# Side-chain substitutions in a nanobody designed against 5-carboxymethyl-2-hydroxymuconate Delta-isomerase

## The starting interface

The starting design was a 124-residue nanobody (VHH) that lay across two helical stretches of its target, the 5-carboxymethyl-2-hydroxymuconate Delta-isomerase of Aliiroseovarius. All structures and outcomes described here were computed predictions, and none was tested experimentally. Residues are numbered sequentially along each chain, not by an antibody scheme.

Target sequence: MPHIRIEYTGEADLGMQSLCEALLDALSAHDAIPNPASIKIRALQTAYAVMGSEAQSFAHAQFALLPGRSETVKSELAGLILTTMRAHLPQIANLSVDVEDLSPSYAKDVL

Starting nanobody sequence: EVQLLESGGGEVQPGGSLRLSCAASGFTFGYVAMSWYRQAPGKQREWVSTIFKGGYTLYAESVKGRFTISRDNAKNTLYLQMSSLRAEDTAVYYCAKNGLLPGPSGGGELKIYWGQGTLVTVKP

Structure prediction before any mutation:
């Protein structure tokens, strides 16, 4: 049940739909993602933002997935996401990705 | 030591085709994402395409449908097949290795290793 939430500064349309589609496709091809149909990706423009540095922009991806992957696999997935983000967002100064396990209480209902 | 050597650049007519190669050494080639970038005169270096460990490929919108990235893991070689070339494709093309290195605050930072480049000129 992979979820990616991207929060970003700047213009509303930085090509984020194309980025989300590229992330879906890249993750769907990865062996650590057994059910690509369950992936959900969204990109949200920040309404208000401040940075502690002189950098003018950021985008952060929070990637949550069911537990069971090693830290090596999670690092590989973070690298895949970060590479794809940099390729699609050359103008954004700061990019970051965090990979976390969904809690044991994660629940879903699919129609 | 990571070494990347591009070849196959040259002059071509509009609508023509060209195949770039990148010989790679100093790392386990099949385990990493590889990319092509390009830099036209007076412009910033821009991303063209990436191929990931499992063979999945991504393309910049400006080249989608015209360029094909591929790799031969047995030969440690990255390729870019370019077709339907246009004047705006004129640039120095760079082979790139994407890596994730430990950062100063922990976690990983993206590091891109570059080749020397090969010039592609699309003539009128």
């Amino acid at each position: 049940m992979p979820h990616i939430r991207i929060e970003y500064t700047g213009e509303a349309d930085l090509g984020m739909q194309s980025l989300c589609e590229a992330l879906l496709d890249a993750l769907s091809a990865h062996d650590a993602i057994p059910n690509p149909a369950s992936i959900k990706i969204r990109a949200l423009q920040t309404a208000y933002a401040v940075m502690g540095s002189e950098a003018q922009s950021f985008a952060h991806a929070q990637f949550a997935l069911l537990p069971g992957r090693s830290e090596t696999v999670k690092s590989e997935l973070a690298g895949l996401i970060l590479t794809t983000m940099r390729a699609h967002l050359p103008q954004i100064a700061n990019l970051s990705v965090d990979v976390e396990d969904l809690s044991p209480s994660y629940a879903k209902d699919v129609l | 030591e990571v070494q990347l050597l591009e070849s196959g650049g040259g002059e071509v007519q509009p609508g023509g085709s060209l195949r770039l190669s990148c010989a790679a050494s100093g790392f386990t080639f099949g385990y990493v994402a590889m990319s092509w970038y390009r830099q036209a005169p007076g412009k910033q270096r821009e991303w063209v395409s990436t191929i990931f460990k499992g063979g999945y490929t991504l393309y910049a919108e400006s080249v989608k449908g015209r360029f094909t990235i591929s790799r031969d893991n047995a030969k440690n070689t990255l390729y870019l097949q370019m077709s339907s070339l246009r004047a705006e494709d004129t640039a120095v093309y760079y082979c790139a290795k994407n890596g994730l290195l430990p950062g100063p605050s922990g976690g990983g930072e993206l590091k891109i290793y570059w080749g020397q480049g090969t010039l592609v000129t699309v003539k009128p």

The binder's CDR2 reached both helices. On one, Y56 hydrogen-bonded to target D25 and lay against D25, A26 and A29, while binder L58 rested on target A22. On the other, binder F52 covered target L80 and T83, and binder K53 formed a salt bridge with target E76. The remaining contacts ran along this second helix: from CDR3, L100 sat over target G79 and L110 met target L82 and R86, while W47 of the framework touched target A87.

Each mutant was made from, and compared with, the best design up to that point, called the template.

## CDR2 and the contact over target G79

The first mutant changed F to Y at binder position 52 and was predicted to bind about as well as the template. The phenylalanine had contacted target L80 and T83. The tyrosine kept L80, exchanged T83 for A26 and formed a hydrogen bond to target T84. The site evidently had room for a hydroxyl group, although the new bond may only have repaid the cost of removing that group from water. The template kept F52.

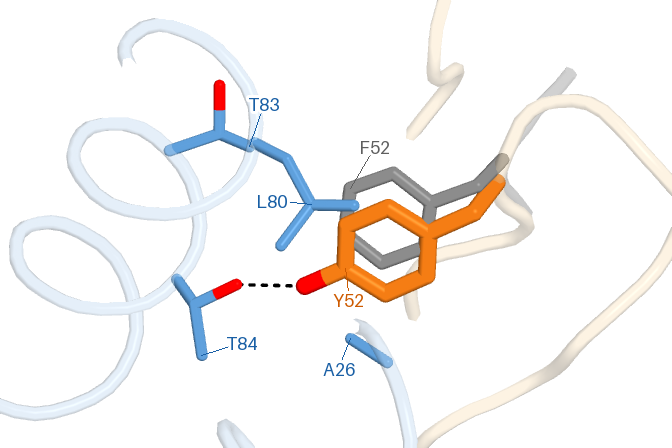
F to Y at binder position 52 beside target A26, L80, T83 and T84, with the old side chain in gray, the new one in orange and target residues in blue. Throughout, dashed lines are the polar contacts of just the one model drawn; the text follows the consensus of the predictions, so the two can differ.

Substituting L to H at position 100 was predicted to impair binding severely. The leucine had covered target G79, whereas the histidine mutant could not be placed on the target with confidence. A glycine leaves a shallow hollow on a helix surface, which an aliphatic side chain probably filled better than a flat, polar ring could. L100 was retained.

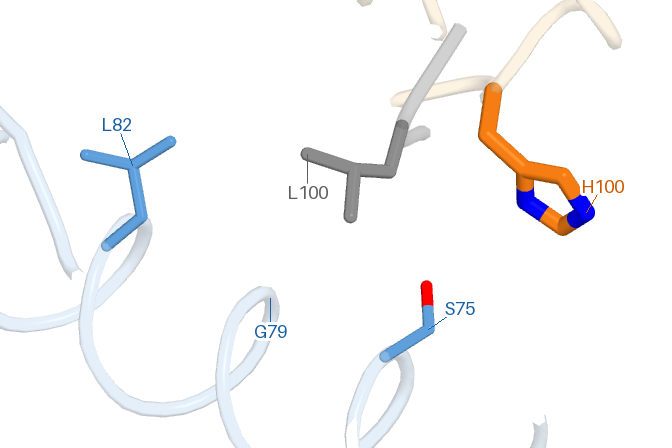
L to H at binder position 100, laid onto the template's pose, with target S75, G79 and L82.

With K to R at position 53, the modelled interaction became much weaker. The lysine had paired with target E76, but the arginine mutant had no reliable binding position despite keeping the positive charge. The larger guanidinium group may have fitted poorly, though the contacts did not establish a cause. The lysine stayed.

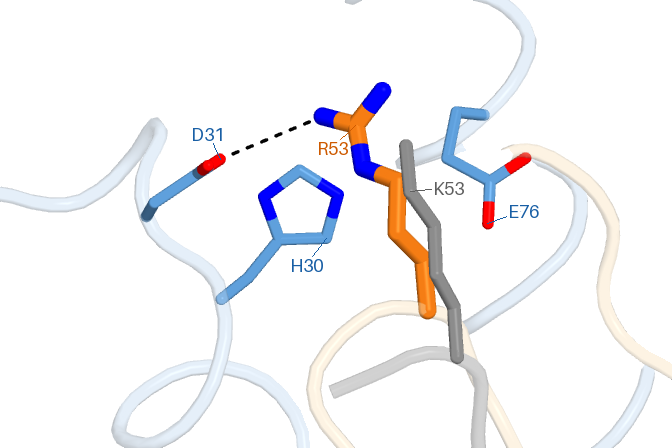
K to R at binder position 53, with target H30, D31 and E76.

A double mutant, L to R at position 58 and L to N at position 100, was predicted to bind far worse. The two leucines had rested on target A22 and G79, respectively, and without them no dependable complex was obtained. Both substitutions put polar groups where the target had offered small, nonpolar surfaces. Their effects could not be separated, and neither was kept.

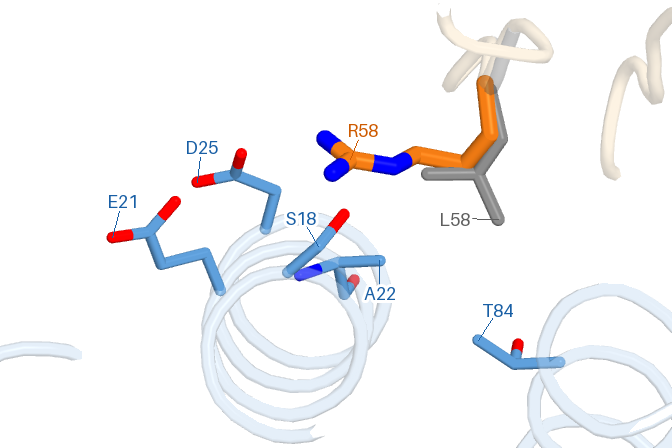
L to R at binder position 58, laid onto the template's pose, with target S18, E21, A22, D25 and T84.

The single substitution L to K at position 58 was expected to hurt binding greatly. In place of a defined contact with target A22, the mutant's whole placement became uncertain. Target E21 and D25 lay nearby, yet neither mutant with a positive charge at this position appeared to benefit from them. This suggested that nonpolar cover over A22 mattered more than a possible ion pair, and L58 remained.

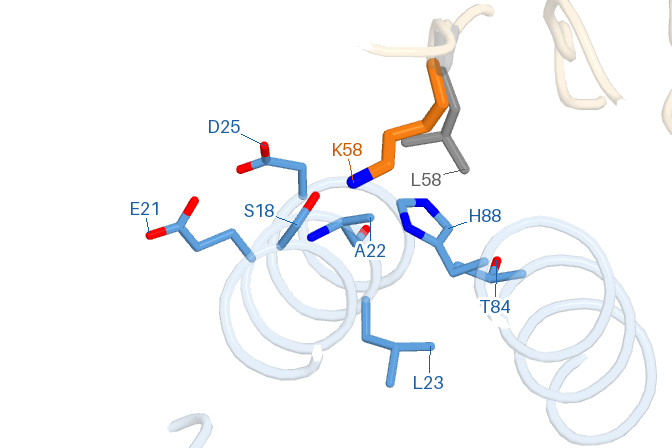
L to K at binder position 58, overlaid on the template's pose, with target residues including E21, A22, D25 and T84.

Changing F to L at position 52 gave a mutant that was predicted to bind much more weakly. The aromatic ring had spanned target L80 and T83, and with leucine the nanobody had no well-defined position. Since tyrosine had been tolerated, the site seemed to need the breadth of a ring as well as hydrophobicity. The starting design remained the template.

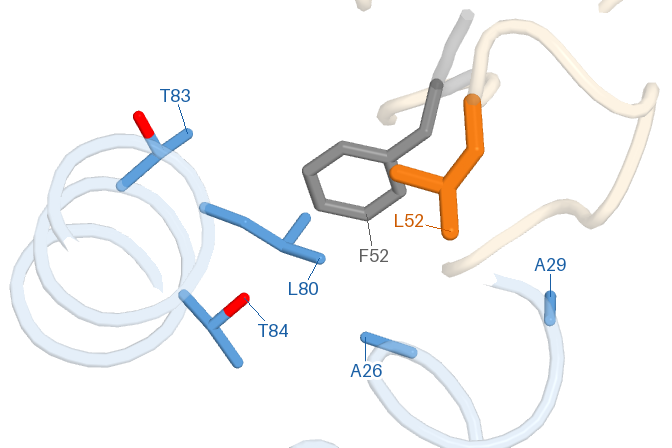
F to L at binder position 52, with target A26, A29, L80, T83 and T84.

## The CDR3 loop

The substitution G to Q at position 108 was predicted to improve binding. The glycine had made no consistent target contact, whereas the glutamine hydrogen-bonded to the backbone of target S75. Elsewhere, binder W47 gained a contact with target H88. Glutamine carries a neutral amide on a flexible arm, well suited to reaching an exposed backbone group, and it plausibly gave CDR3 an additional anchor. This mutant became the template.

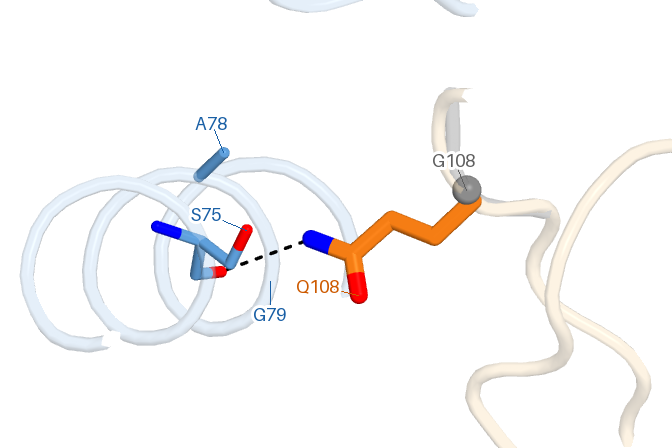
G to Q at binder position 108, with target S75, A78 and G79.

A mutant with G to L at position 103 was predicted to bind more tightly. Neither residue made a persistent contact with the target, so the contacts did not explain the gain. One possibility was that replacing a flexible glycine narrowed the range of shapes open to the loop. L103 was carried forward with Q108.

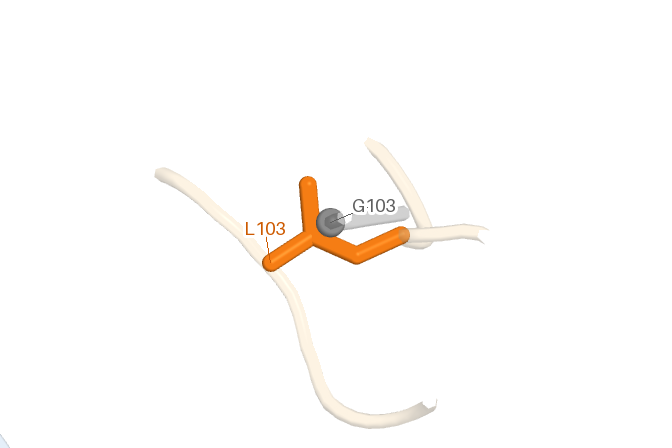
G to L at binder position 103, with no target residue close enough to be drawn.

After L to D at position 110, the modelled interaction was far weaker. The leucine had lain against target L82 and R86, and the aspartate mutant gave no trustworthy arrangement of the two chains. Although aspartate can pair with arginine, this site probably presented mostly hydrocarbon, from L82 and the stem of R86, where a short charged group would be costly to bury. The substitution was discarded.

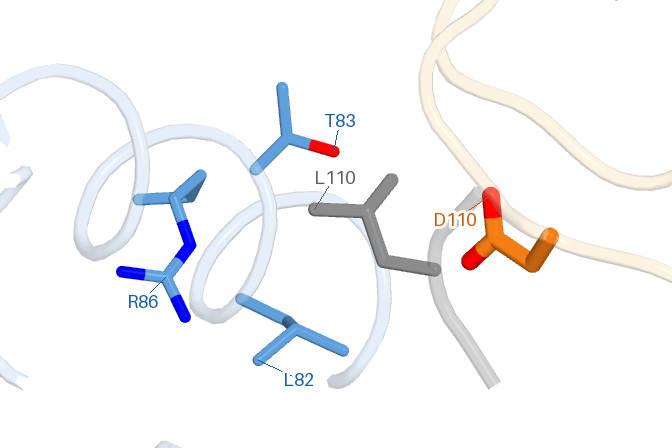
L to D at binder position 110, laid onto the template's pose, with target L82, T83 and R86.

## CDR2 and the target surface from A22 to H30

Together, Y to I at position 56 and L to E at position 103 were expected to help binding. In the template, the tyrosine by then touched only target A29, while the isoleucine reached A26, A29 and the loop residue H30. A compact, branched side chain may have suited this alanine-rich surface better. Binder E103, like the leucine before it, had no lasting target contact. Position 103 had already influenced an outcome without one, however, so neither substitution could be credited alone. Both entered the template.

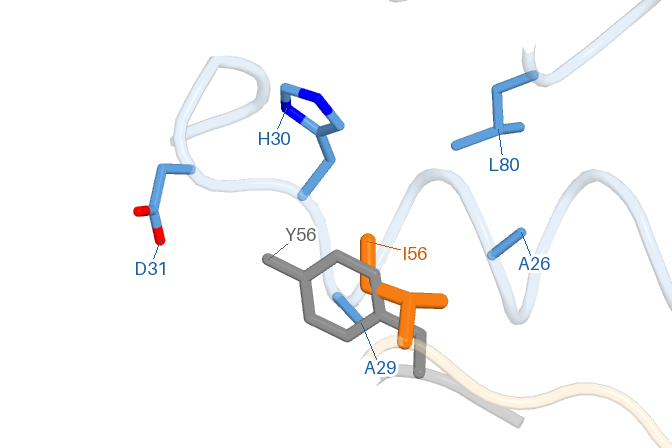
Y to I at binder position 56, with target A26, A29, H30, D31 and L80.

Combining L to I at position 58 with L to F at position 110 was predicted to impair binding sharply. Binder L58 had come to contact target A22, A26 and T84, of which the isoleucine kept only T84. Binder F110 retained target L82 and R86 and added T83, while binder Q108 traded its bond to the S75 backbone for another hydrogen bond to the same target residue. Branching nearer the backbone may have withdrawn residue 58 from the alanines, or the ring at 110 may have crowded its site. Neither effect was isolated, and both leucines were kept.

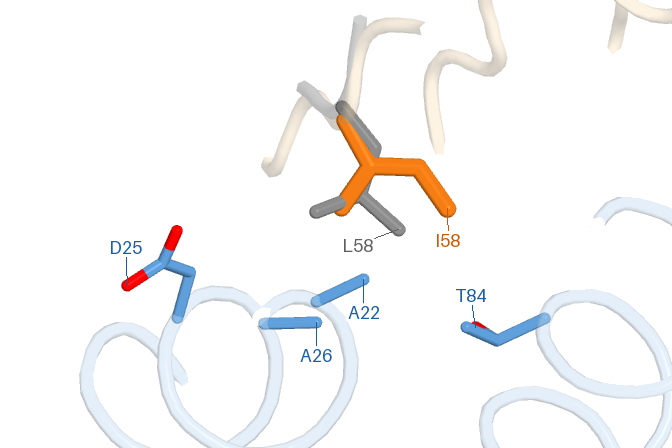
L to I at binder position 58, with target A22, D25, A26 and T84.

When F to L at position 52 was repeated on this template, the mutant was predicted to bind far worse. The leucine touched target A26 and L80 but gave up the ring's contact with T83. Its neighbours were also affected, as binder I56 lost target H30 and binder L58 lost target A26. The aromatic ring thus appeared to support the seating of CDR2 as a whole, and it was retained.

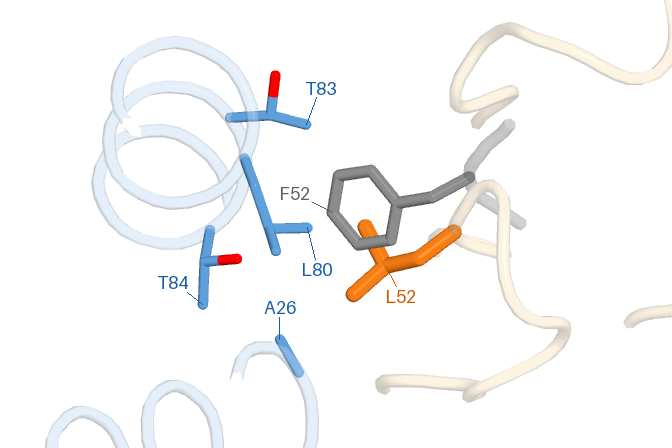
F to L at binder position 52, with target A26, L80, T83 and T84.

## The target helix from S75 to R86

The reversion Q to G at position 108 made the modelled interaction much weaker. It removed the hydrogen bond to the backbone of target S75, and the glycine supplied no regular contact in its place. The forward and reverse substitutions therefore agreed, in different backgrounds, on the value of Q108, which stayed in the template.

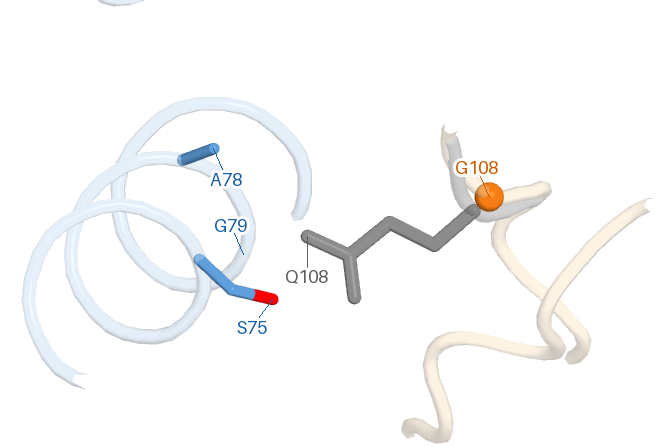
Q to G at binder position 108, with target S75, A78 and G79.

Substituting L to R at position 110 was expected to hurt binding badly. Whereas the leucine had sat against target L82 and R86, the arginine mutant could not be positioned reliably. Repulsion from R86 may have contributed, but the similar outcome with aspartate pointed more simply to a site that disfavored either charge. The template was unchanged.

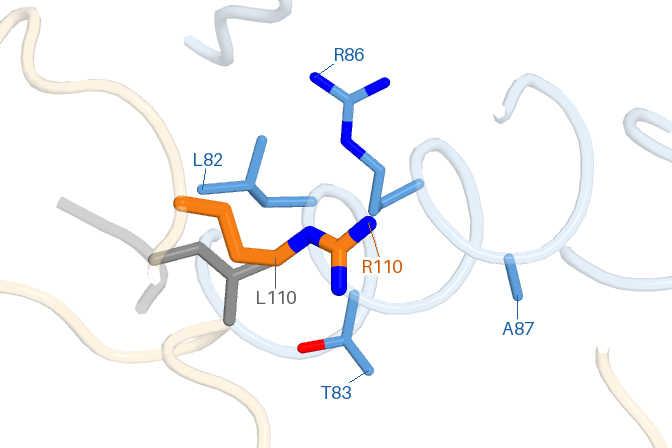
L to R at binder position 110, overlaid on the template's pose, with target L82, T83, R86 and A87.

The mutant carrying L to I at position 110 was predicted to bind far more weakly. The isoleucine kept target L82 but contacted T83 instead of R86, and binder Q108 gained a hydrogen bond to target S75. Because the two isomers have nearly the same size and hydrophobicity, the result suggested a requirement for shape, with leucine's more distant branch reaching toward R86. L110 was again retained.

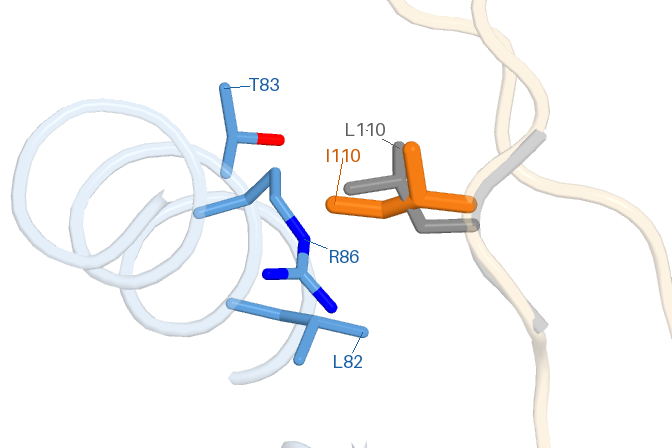
L to I at binder position 110, with target L82, T83 and R86.

Pairing K to R at position 53 with N to Q at position 98 was predicted to impair binding greatly. Binder K53 only grazed target E76 in this template, and the arginine did the same. Binder N98 had rested on target T83, a contact that became marginal with the longer glutamine. In addition, binder L110 lost target R86, and binder Q108 exchanged its bond to the target S75 backbone for another to that serine, suggesting a shift in CDR3. Arginine at 53 had been unfavorable alone in the starting design, so the loss could not be assigned to position 98. Neither substitution was adopted.

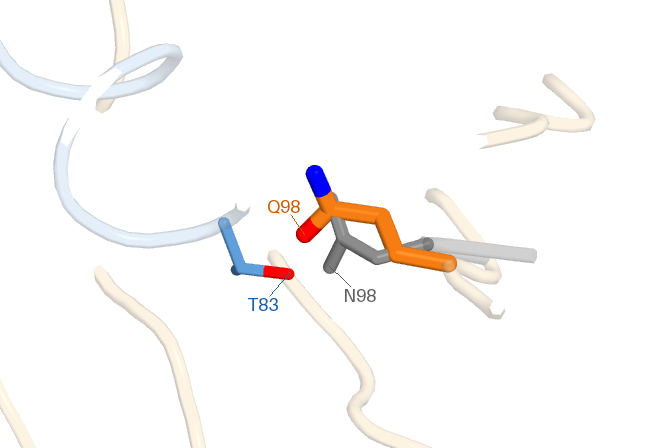
N to Q at binder position 98, with target T83.

With L to T at position 100 and L to V at position 110, the nanobody was predicted to bind much worse. The leucines had covered target G79, L82 and R86, and no convincing complex emerged for the mutant. Both replacements were shorter and branched at the beta carbon, so they may have fallen short of the helix, although their separate effects were unknown. Both were discarded.

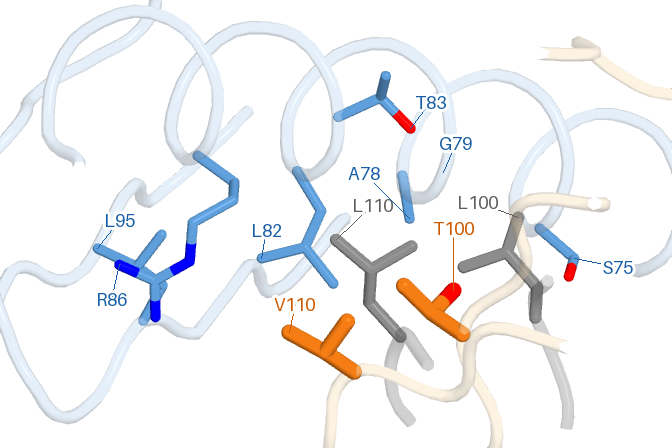
L to V at binder position 110 and L to T at position 100, with target residues including G79, L82, T83 and R86.

## The interface as a whole

The best design was the template carrying three substitutions relative to the start: Y to I at position 56, G to E at position 103 (by way of leucine) and G to Q at position 108. It was predicted to bind far better than the starting design, and its interface was modelled with confidence.

Final nanobody sequence: EVQLLESGGGEVQPGGSLRLSCAASGFTFGYVAMSWYRQAPGKQREWVSTIFKGGITLYAESVKGRFTISRDNAKNTLYLQMSSLRAEDTAVYYCAKNGLLPEPSGGQELKIYWGQGTLVTVKP

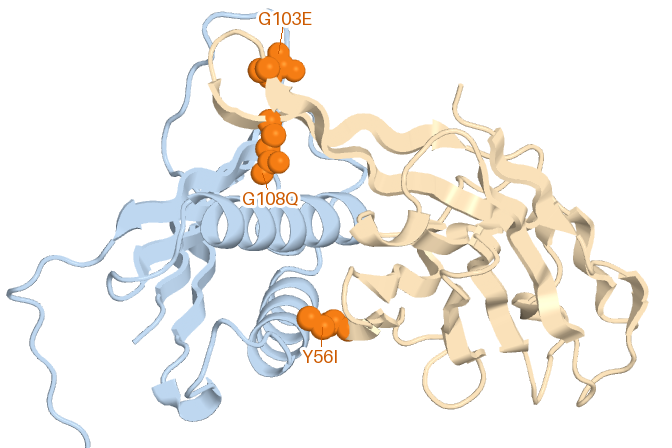
The whole final complex, with the target in pale blue, the binder in pale orange and the side chains that differ from the start as orange spheres.

The predictions favored a binder that covered both target helices with closely fitted nonpolar side chains. In CDR2, this meant an aromatic residue, F or Y, at position 52 over target L80, and a leucine at 58 against target A22, A26 and T84. Isoleucine at 56, on target A26, A29 and H30, was favored in combination with binder E103. In CDR3, the preferred residues were leucine at 100 over target G79, leucine at 110 against target L82 and R86, and glutamine at 108 bonded to the backbone of target S75. Replacing the glycine at 103 was also favored, despite the lack of a direct contact. Binder N98 on target T83 and binder W47 on target A87 and H88 completed the surface, though neither was varied alone.

The predictions disfavored charged or polar replacements for the leucines at 58, 100 and 110, loss of the ring at 52, and glycine at 108. Even K to R at position 53 and L to I at position 110 were expected to hurt binding greatly, so side-chain shape appeared to matter on this target alongside charge and hydrophobicity.